# Side-chain replacements in a nanobody designed against an aminoacyl-tRNA synthetase domain

The target was an aminoacyl-tRNA synthetase class I anticodon-binding domain-containing protein from unclassified Chloroflexota.

Target sequence: MVAKGLDAKQSADVARKSYEILAALPELTHAAAEPPMRAYVESSGLSPNQVFGIVRVAVTGQKVSPPLFESMEIIGKEKVLRRLEKAAQMLEKM

Starting nanobody, numbered sequentially along the chain: QVQLVESGGGLVQAGGSLRLSCAASGFTGGRKVTAWYRQAPGKEREWVAAIDNVFGIARYADSVKGRFTISRDNAKNTVYLQMNSLKPEDTAVYYCNVRDARFGRPVEDYWGQGTQVTVSA

Modelled complex:
């Protein structure tokens, strides 16, 4: 849950920002989600492994999973957002 | 008090163009996506295009790709929908939607009152 090279507060911020990006989308599809998430990675100065690793663990419960954006599309927007919210809250309390 | 004001609708012949505007005010910070939806008589409202407020990333429904362009004027807090090569099937009321997502608050979903676009054969 805490990403390599980040502390719990920084990891919580990644989860919160990811929640906001995905929640604002009209639909949670691979095509809709991947571009803004990669733009967030670039603007944040973090690596894809750090950001997508946090999201993957939050959403799937695993560090290794099928492709993240396809997995989120199958899981569905409501569940993805609920899991990200929970992860951010847990990380904030650490 | 959040306000969305749409303009630019009207009557146009097939093959013509219109530019819709969605002027937004009253928003505070946060991640926002502005989208256009449309609803024809007897049909469900459908998504047309969206653009985000941070990265300017635009997306389009397949039915309008190559004909419509969504853009943003940050200085005016206005989002535009340039509609080219209009077809009678584009006839609908077009609605501006802003989804404002901030962690720790319910996602806020704002709608304009709509602007009529009528494309004659």
């Amino acid at each position: 849950m805490v990403a390599k090279g980040l502390d719990a507060k920084q990891s919580a911020d990644v989860a919160r920002k990811s929640y906001e990006i995905l929640a604002a989308l009209p639909e949670l599809t691979h095509a809709a989600a991947e571009p803004p998430m990669r733009a967030y990675v670039e603007s944040s100065g973090l690596s894809p492994n750090q950001v997508f690793g946090i999201v993957r663990v939050a959403v799937t419960g695993q560090k290794v999973s099928p492709p993240l954006f396809e997995s989120m599309e199958i899981i569905g927007k409501e569940k993805v957002l609920r899991r990200l919210e929970k992860a951010a809250q847990m990380l904030e309390k650490m | 008090q959040v306000q969305l004001v749409e303009s630019g609708g009207g009557l146009v012949q097939a093959g013509g163009s219109l530019r819709l505007s969605c002027a937004a005010s009253g928003f505070t910070g946060g991640r926002k996506v502005t989208a256009w939806y449309r609803q024809a008589p007897g049909k469900e409202r459908e998504w047309v295009a969206a653009i985000d407020n941070v990265f300017g990333i635009a997306r389009y429904a397949d039915s309008v790709k190559g004909r419509f362009t969504i853009s943003r004027d940050n200085a005016k807090n206005t989002v535009y929908l340039q509609m080219n090569s209009l077809k009678p099937e584009d006839t609908a009321v077009y609605y501006c939607n802003v989804r404002d997502a901030r962690f720790g608050r319910p996602v806020e979903d704002y709608w304009g009152q709509g602007t009529q676009v009528t494309v004659s054969a």

Every structure and effect reported here came from computational prediction rather than measurement.

## Arg99 to Lys

Replacing Arg99 with Lys in CDR3 of the nanobody was predicted to boost binding. The arginine had rested against the target's Ala24 and formed a hydrogen bond with the backbone of Leu25, but its positive charge lay close to that of the target's Lys77. The lysine gave up the hydrogen bond and lay along Ala24, Leu25 and Pro26, where a target helix runs into a loop. Although still positive, it no longer came close to Lys77. Reduced repulsion and broader nonpolar contact probably outweighed the lost bond, and this mutant became the best design so far.

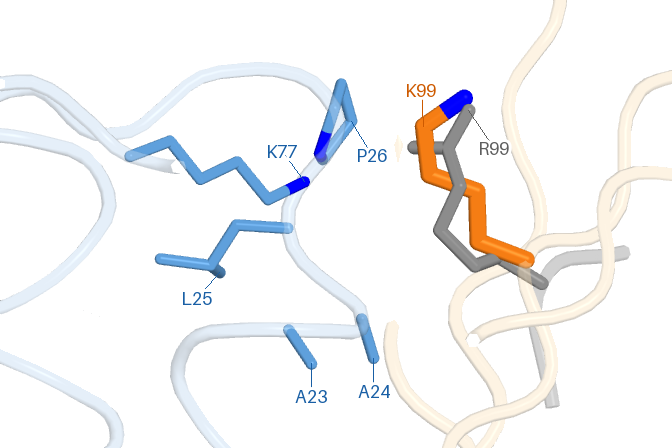
The Arg99 to Lys replacement, with the old side chain in gray, the new one in orange and the target's Ala23, Ala24, Leu25, Pro26 and Lys77 in blue. Dashes in these pictures mark polar contacts in a single prediction; the text goes by what most predictions agree on, which may be fewer bonds.

## Ile57 to Val

Predicted affinity was lower when Ile57 in CDR2 was changed to Val. Both side chains sat against Pro35 and Pro36 in a target helix, so the identity of the partners did not explain the difference. Valine is one carbon smaller and may have covered the proline rings less completely. The best design so far kept its isoleucine.

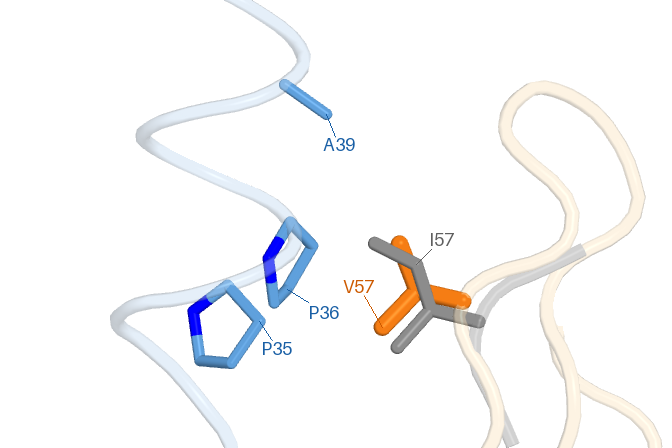
Ile57 to Val, shown with Pro35, Pro36 and Ala39 of the target.

## Val33 to Leu

The modelled interface deteriorated sharply when Val33 in CDR1 became Leu. Valine had touched the target's Ala24 and Pro26, and leucine retained these while also reaching Leu25. Elsewhere, however, the nanobody's Lys99 lost contact with Leu25, and its Arg59 no longer packed against the target's Ala31. The longer side chain may have competed with Lys99 for the same surface and shifted the nanobody. The replacement was not carried forward.

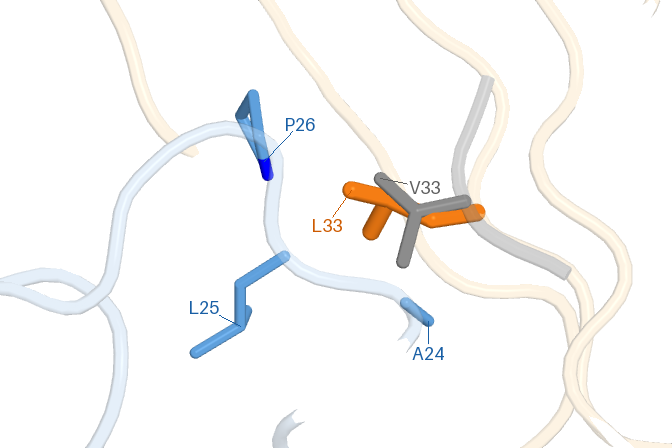
Val33 to Leu, next to the target's Ala24, Leu25 and Pro26.

## Phe103 to Ile

Changing Phe103 in CDR3 to Ile was predicted to destabilize the complex severely. The phenylalanine had lain among the target's Arg16, Tyr19, Glu20, Glu85 and Ala88, all in helices, with its backbone hydrogen-bonded to Glu20. The mutant could not be placed on the target with confidence, so its contacts were unknown. Isoleucine is hydrophobic but smaller and branched, and it presumably could not fill the space occupied by a flat ring. Phe103 stayed.

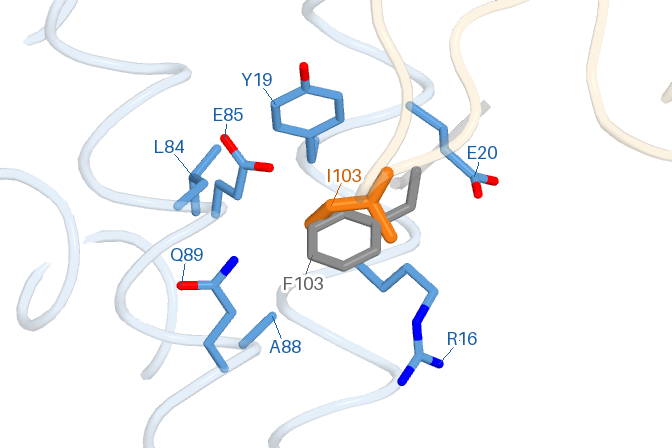
Phe103 to Ile, with target residues including Arg16, Tyr19, Glu20, Glu85 and Ala88.

## Lys99 to Arg and Val107 to Pro

A mutant combining two CDR3 replacements, Lys99 to Arg and Val107 to Pro, was predicted to diminish binding. The restored arginine kept the contact with the target's Ala24 and bonded to the backbone of Ala23, but it left Leu25 and Pro26 and again approached the like charge of Lys77. Val107 had rested on the target's Ala23, whereas proline only grazed Ala23 and Tyr19. The nanobody's Arg59 also lost a hydrogen bond to the backbone of the target's Ala31.

The result agreed with the earlier preference for lysine at position 99, although the proline was never tested alone and its share remained unknown. Neither replacement was kept.

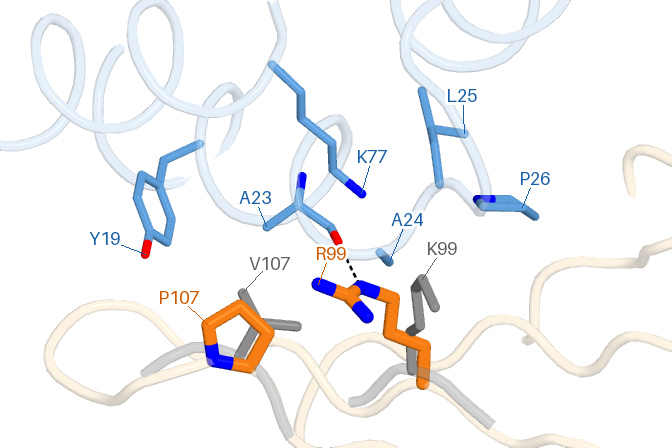
Lys99 to Arg and Val107 to Pro, with the target's Tyr19, Ala23, Ala24, Leu25, Pro26 and Lys77.

## Phe103 to Thr

The predicted effect of replacing the nanobody's Phe103 with Thr was strongly negative. No reliable binding arrangement emerged. Threonine is small and polar, and it offers little to cover the target's Tyr19, Ala88 and the aliphatic portions of the neighboring charged residues. As with isoleucine, the loss of the ring was the likely cause, and the mutant was set aside.

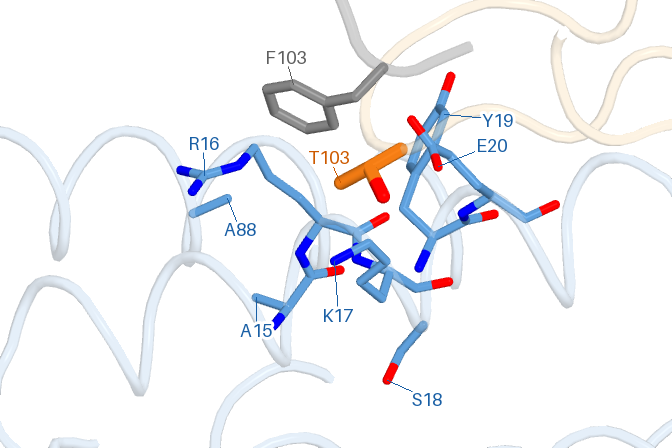
Phe103 to Thr, overlaid on the earlier design's pose near the target's Arg16, Tyr19, Glu20 and Ala88.

## Ala101 to Lys

With Lys in place of Ala101 in CDR3, predicted affinity was much lower. The alanine had fitted against Glu20, Ala23 and Ala24 on the face of a target helix, whereas the mutant had no dependable placement. A lysine might in principle pair with Glu20, but a methyl group lying directly on a helix probably marked a site with no room for a long, charged chain. Ala101 was retained.

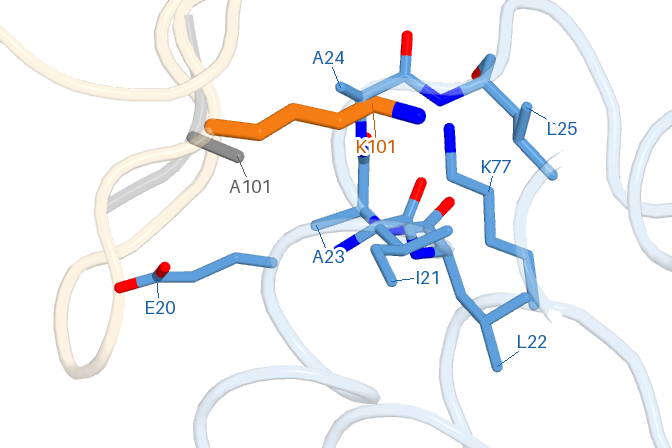
Ala101 to Lys, superimposed on the earlier design's pose with target residues Glu20 to Leu25 and Lys77.

## Arg105 to Gln

Replacing Arg105 in CDR3 with Gln left predicted affinity essentially unchanged. Each side chain made only glancing contact with the target's Tyr19. The position thus appeared peripheral, with a positive charge that contributed little. The best design so far remained as it was.

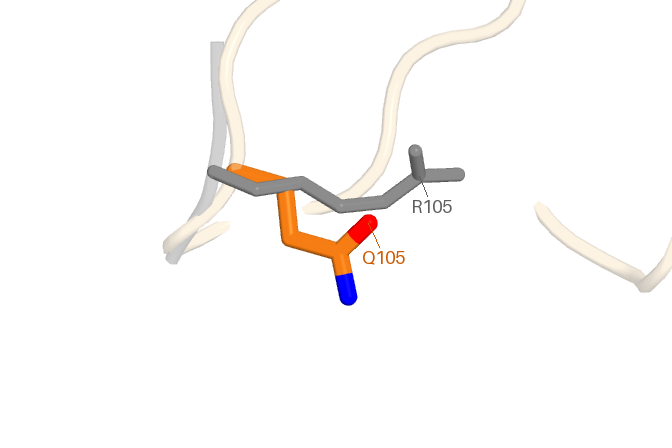
Arg105 to Gln, with no target residue near enough to be drawn.

## Arg31 to Glu

The replacement of Arg31 in CDR1 with Glu was predicted to diminish binding greatly. Arginine had lain across Glu20 and Ile21 of the target, but the position of the mutant on the target was uncertain. Glutamate would have shortened the side chain and brought a negative charge close to Glu20, and either change could have been responsible. It was not adopted.

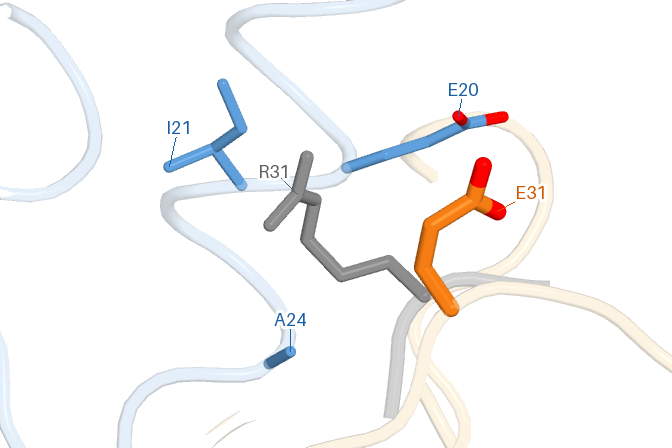
Arg31 to Glu, placed on the earlier design's pose beside the target's Glu20, Ile21 and Ala24.

## Arg31 to Ala

When the nanobody's Arg31 was changed to Ala, the modelled interface deteriorated markedly. Alanine still touched the target's Glu20 but no longer reached Ile21. Because it introduced no repelling charge, the result suggested that arginine had supplied something useful, whether coverage of Ile21, a charge complementary to Glu20, or both. Arginine remained in the best design so far.

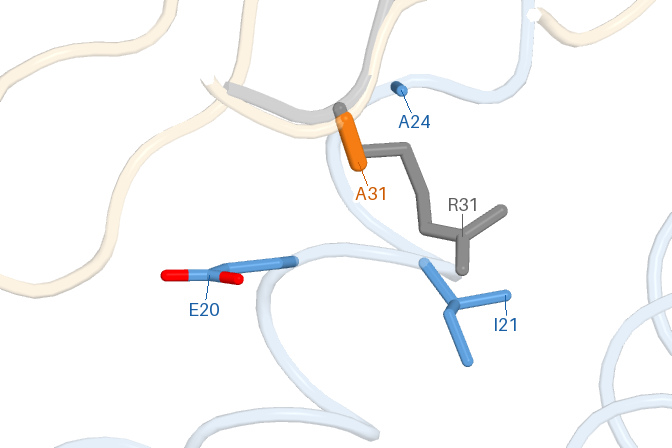
Arg31 to Ala, shown against Glu20, Ile21 and Ala24 of the target.

## Phe103 to Lys

Substituting Lys for the nanobody's Phe103 was predicted to destabilize the complex to a large degree. Once more, no trustworthy model of the bound state was obtained. The target's Glu20 and Glu85 could attract a lysine, but Arg16 borders the same site, and a thin, flexible chain lacks the broad face of a ring. Taken with the isoleucine and threonine mutants, this suggested a site that depended on size and aromatic shape. Phe103 was kept.

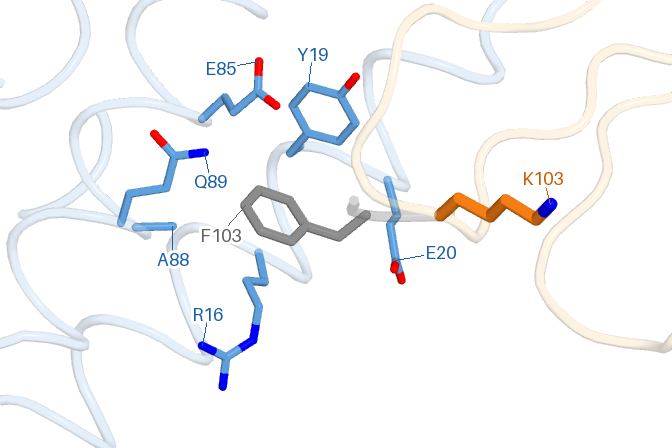
Phe103 to Lys, laid over the earlier design's pose among the target's Arg16, Tyr19, Glu20, Glu85, Ala88 and Gln89.

## Phe55 to Tyr

The predicted effect of changing Phe55 in CDR2 to Tyr was neutral. Both rings lay against Ala39 and Tyr40 in a target helix, and tyrosine added a hydrogen bond to Ser43. Such a bond can yield little when its partners must give up bonds to water in order to form it, which may have been the case here. The best design so far retained phenylalanine.

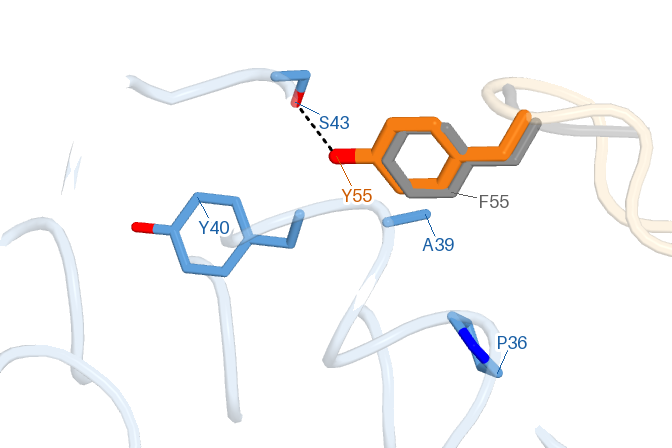
Phe55 to Tyr, with the target's Pro36, Ala39, Tyr40 and Ser43.

## Arg31 to Tyr and Ile57 to Val

Predicted affinity was higher for the mutant that paired Arg31 to Tyr in CDR1 with Ile57 to Val in CDR2. Tyrosine preserved the contacts with the target's Glu20 and Ile21 and extended them to Ala24. Valine sat on Pro35 and Pro36 as isoleucine had, while the nanobody's Val33 lost contact with the target's Pro26.

Since Val57 alone had been unfavorable, tyrosine was the more likely source of the gain, though it was not tested separately and the two could have acted together. Position 31 evidently did not require a positive charge, and a large side chain spanning the helix surface appeared to matter more. Both replacements entered the best design so far.

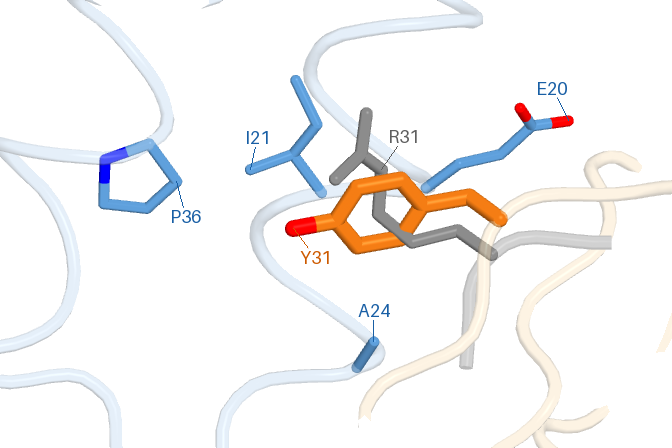
Arg31 to Tyr, drawn with the target's Glu20, Ile21, Ala24 and Pro36.

## Val33 to Leu alongside Tyr31 and Val57

Introduced into the design that now carried Tyr31 and Val57, the Val33 to Leu replacement was predicted to stabilize the complex. Valine had by then been touching only the target's Ala24, and leucine added Leu25. The nanobody's framework residue Trp47 lost contact with the target's Pro26, and its Ala101 lost contact with Ala23, yet the balance was favorable.

The same replacement had earlier been strongly unfavorable. This time leucine did not touch Pro26, and neither Lys99 nor Arg59 lost a contact. The intervening replacements may have adjusted the seating of the nanobody enough to make room, so that the value of leucine depended on the surrounding sequence. This mutant became the best design so far.

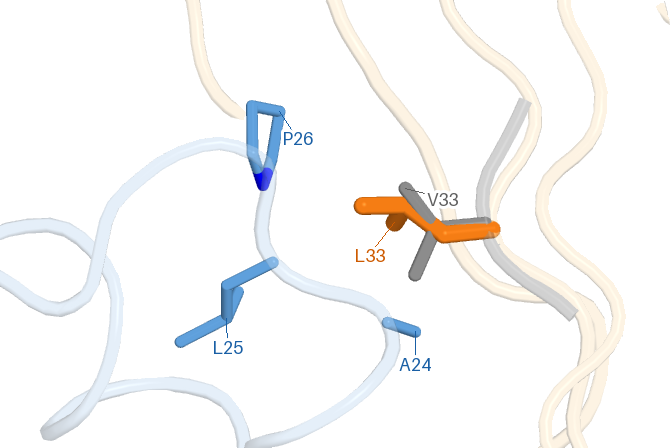
Val33 to Leu, beside Ala24, Leu25 and Pro26 of the target.

## Val57 to Trp

Replacing the nanobody's Val57 with Trp was predicted to diminish binding substantially. Tryptophan remained on the target's Pro35 and Pro36 and also reached Ala39, but the nearby Arg59 in CDR2 lost its hydrogen bond to the backbone of the target's Ala31. The bulky indole may have pushed CDR2 out of position, at a cost that the extra contact could not offset. Valine was retained.

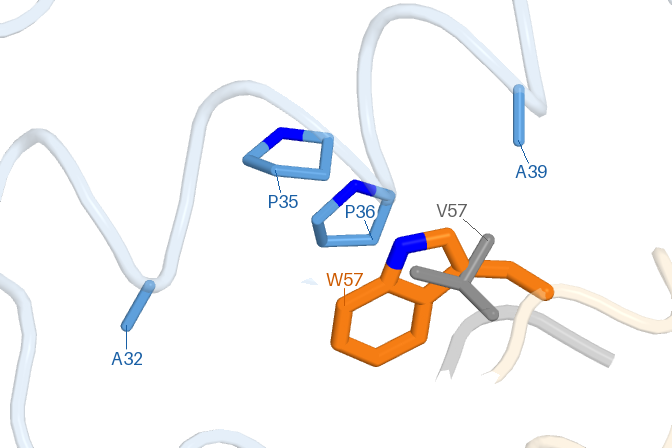
Val57 to Trp, with the target's Ala32, Pro35, Pro36 and Ala39.

## Val57 to Tyr

For the mutant with Tyr in place of the nanobody's Val57, the predicted effect was strongly negative. Tyrosine touched the same target prolines and gained no new partner. Meanwhile, the nanobody's Leu33 parted from the target's Leu25, and its Arg59 from the target's Ala32. Aromatic rings often stack well on proline, but both rings tried here disturbed contacts elsewhere, suggesting that the space suited only a compact side chain. The replacement was not kept.

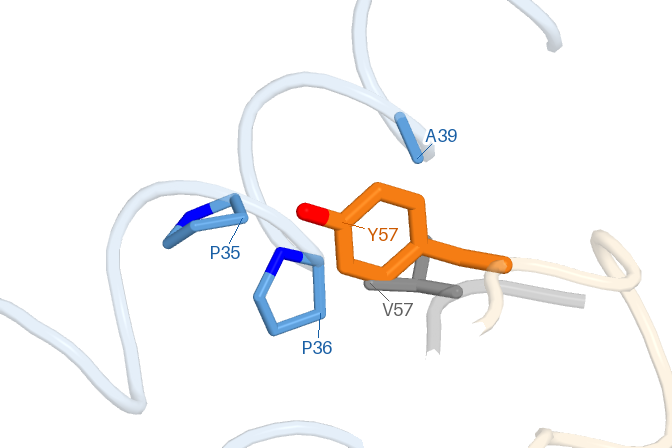
Val57 to Tyr, shown with the target's Pro35, Pro36 and Ala39.

## The final design and the preferences of the target

The best design overall carried four replacements: Arg31 to Tyr, Val33 to Leu, Ile57 to Val and Arg99 to Lys. Its predicted affinity was much higher than that of the starting nanobody, and its interface was modelled with confidence.

Final sequence: QVQLVESGGGLVQAGGSLRLSCAASGFTGGYKLTAWYRQAPGKEREWVAAIDNVFGVARYADSVKGRFTISRDNAKNTVYLQMNSLKPEDTAVYYCNVKDARFGRPVEDYWGQGTQVTVSA

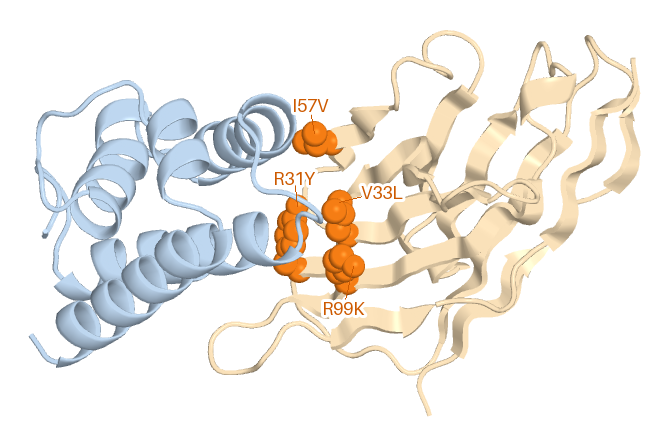
The whole final complex, with the target in pale blue, the nanobody in pale orange and the side chains that differ from the start as orange spheres.

The predictions favored a binder that covered the target's helical surface with closely fitted, largely nonpolar contacts. In CDR3, they called for the ring of Phe103 among the target's Arg16, Tyr19, Glu20, Glu85 and Ala88, and for the small Ala101 against Glu20 and Ala24. Lysine was preferred to arginine at position 99, where it lay on the target's Ala24 and Pro26 and stayed clear of Lys77. Val107 rested on the target's Ala23, while position 105 accepted either arginine or glutamine.

In CDR1, the predictions favored a large residue at position 31, with tyrosine spanning the target's Glu20, Ile21 and Ala24. Leucine at position 33 reached the target's Leu25, but was beneficial only in the design containing Tyr31 and Val57. In CDR2, either phenylalanine or tyrosine suited position 55 against the target's Ala39 and Tyr40, and a compact aliphatic residue suited position 57 against Pro35 and Pro36. Arg59 was never varied, but its contacts with the target's Ala31 and Ala32 were weakened in several unfavorable mutants and appeared worth preserving.

The predictions argued against removing the ring at position 103, placing a long, charged chain at 101, using a small or acidic residue at 31, or introducing a bulky aromatic at 57. They gave little reason to add a contact or hydrogen bond for its own sake, particularly when doing so disturbed the fit of neighboring residues.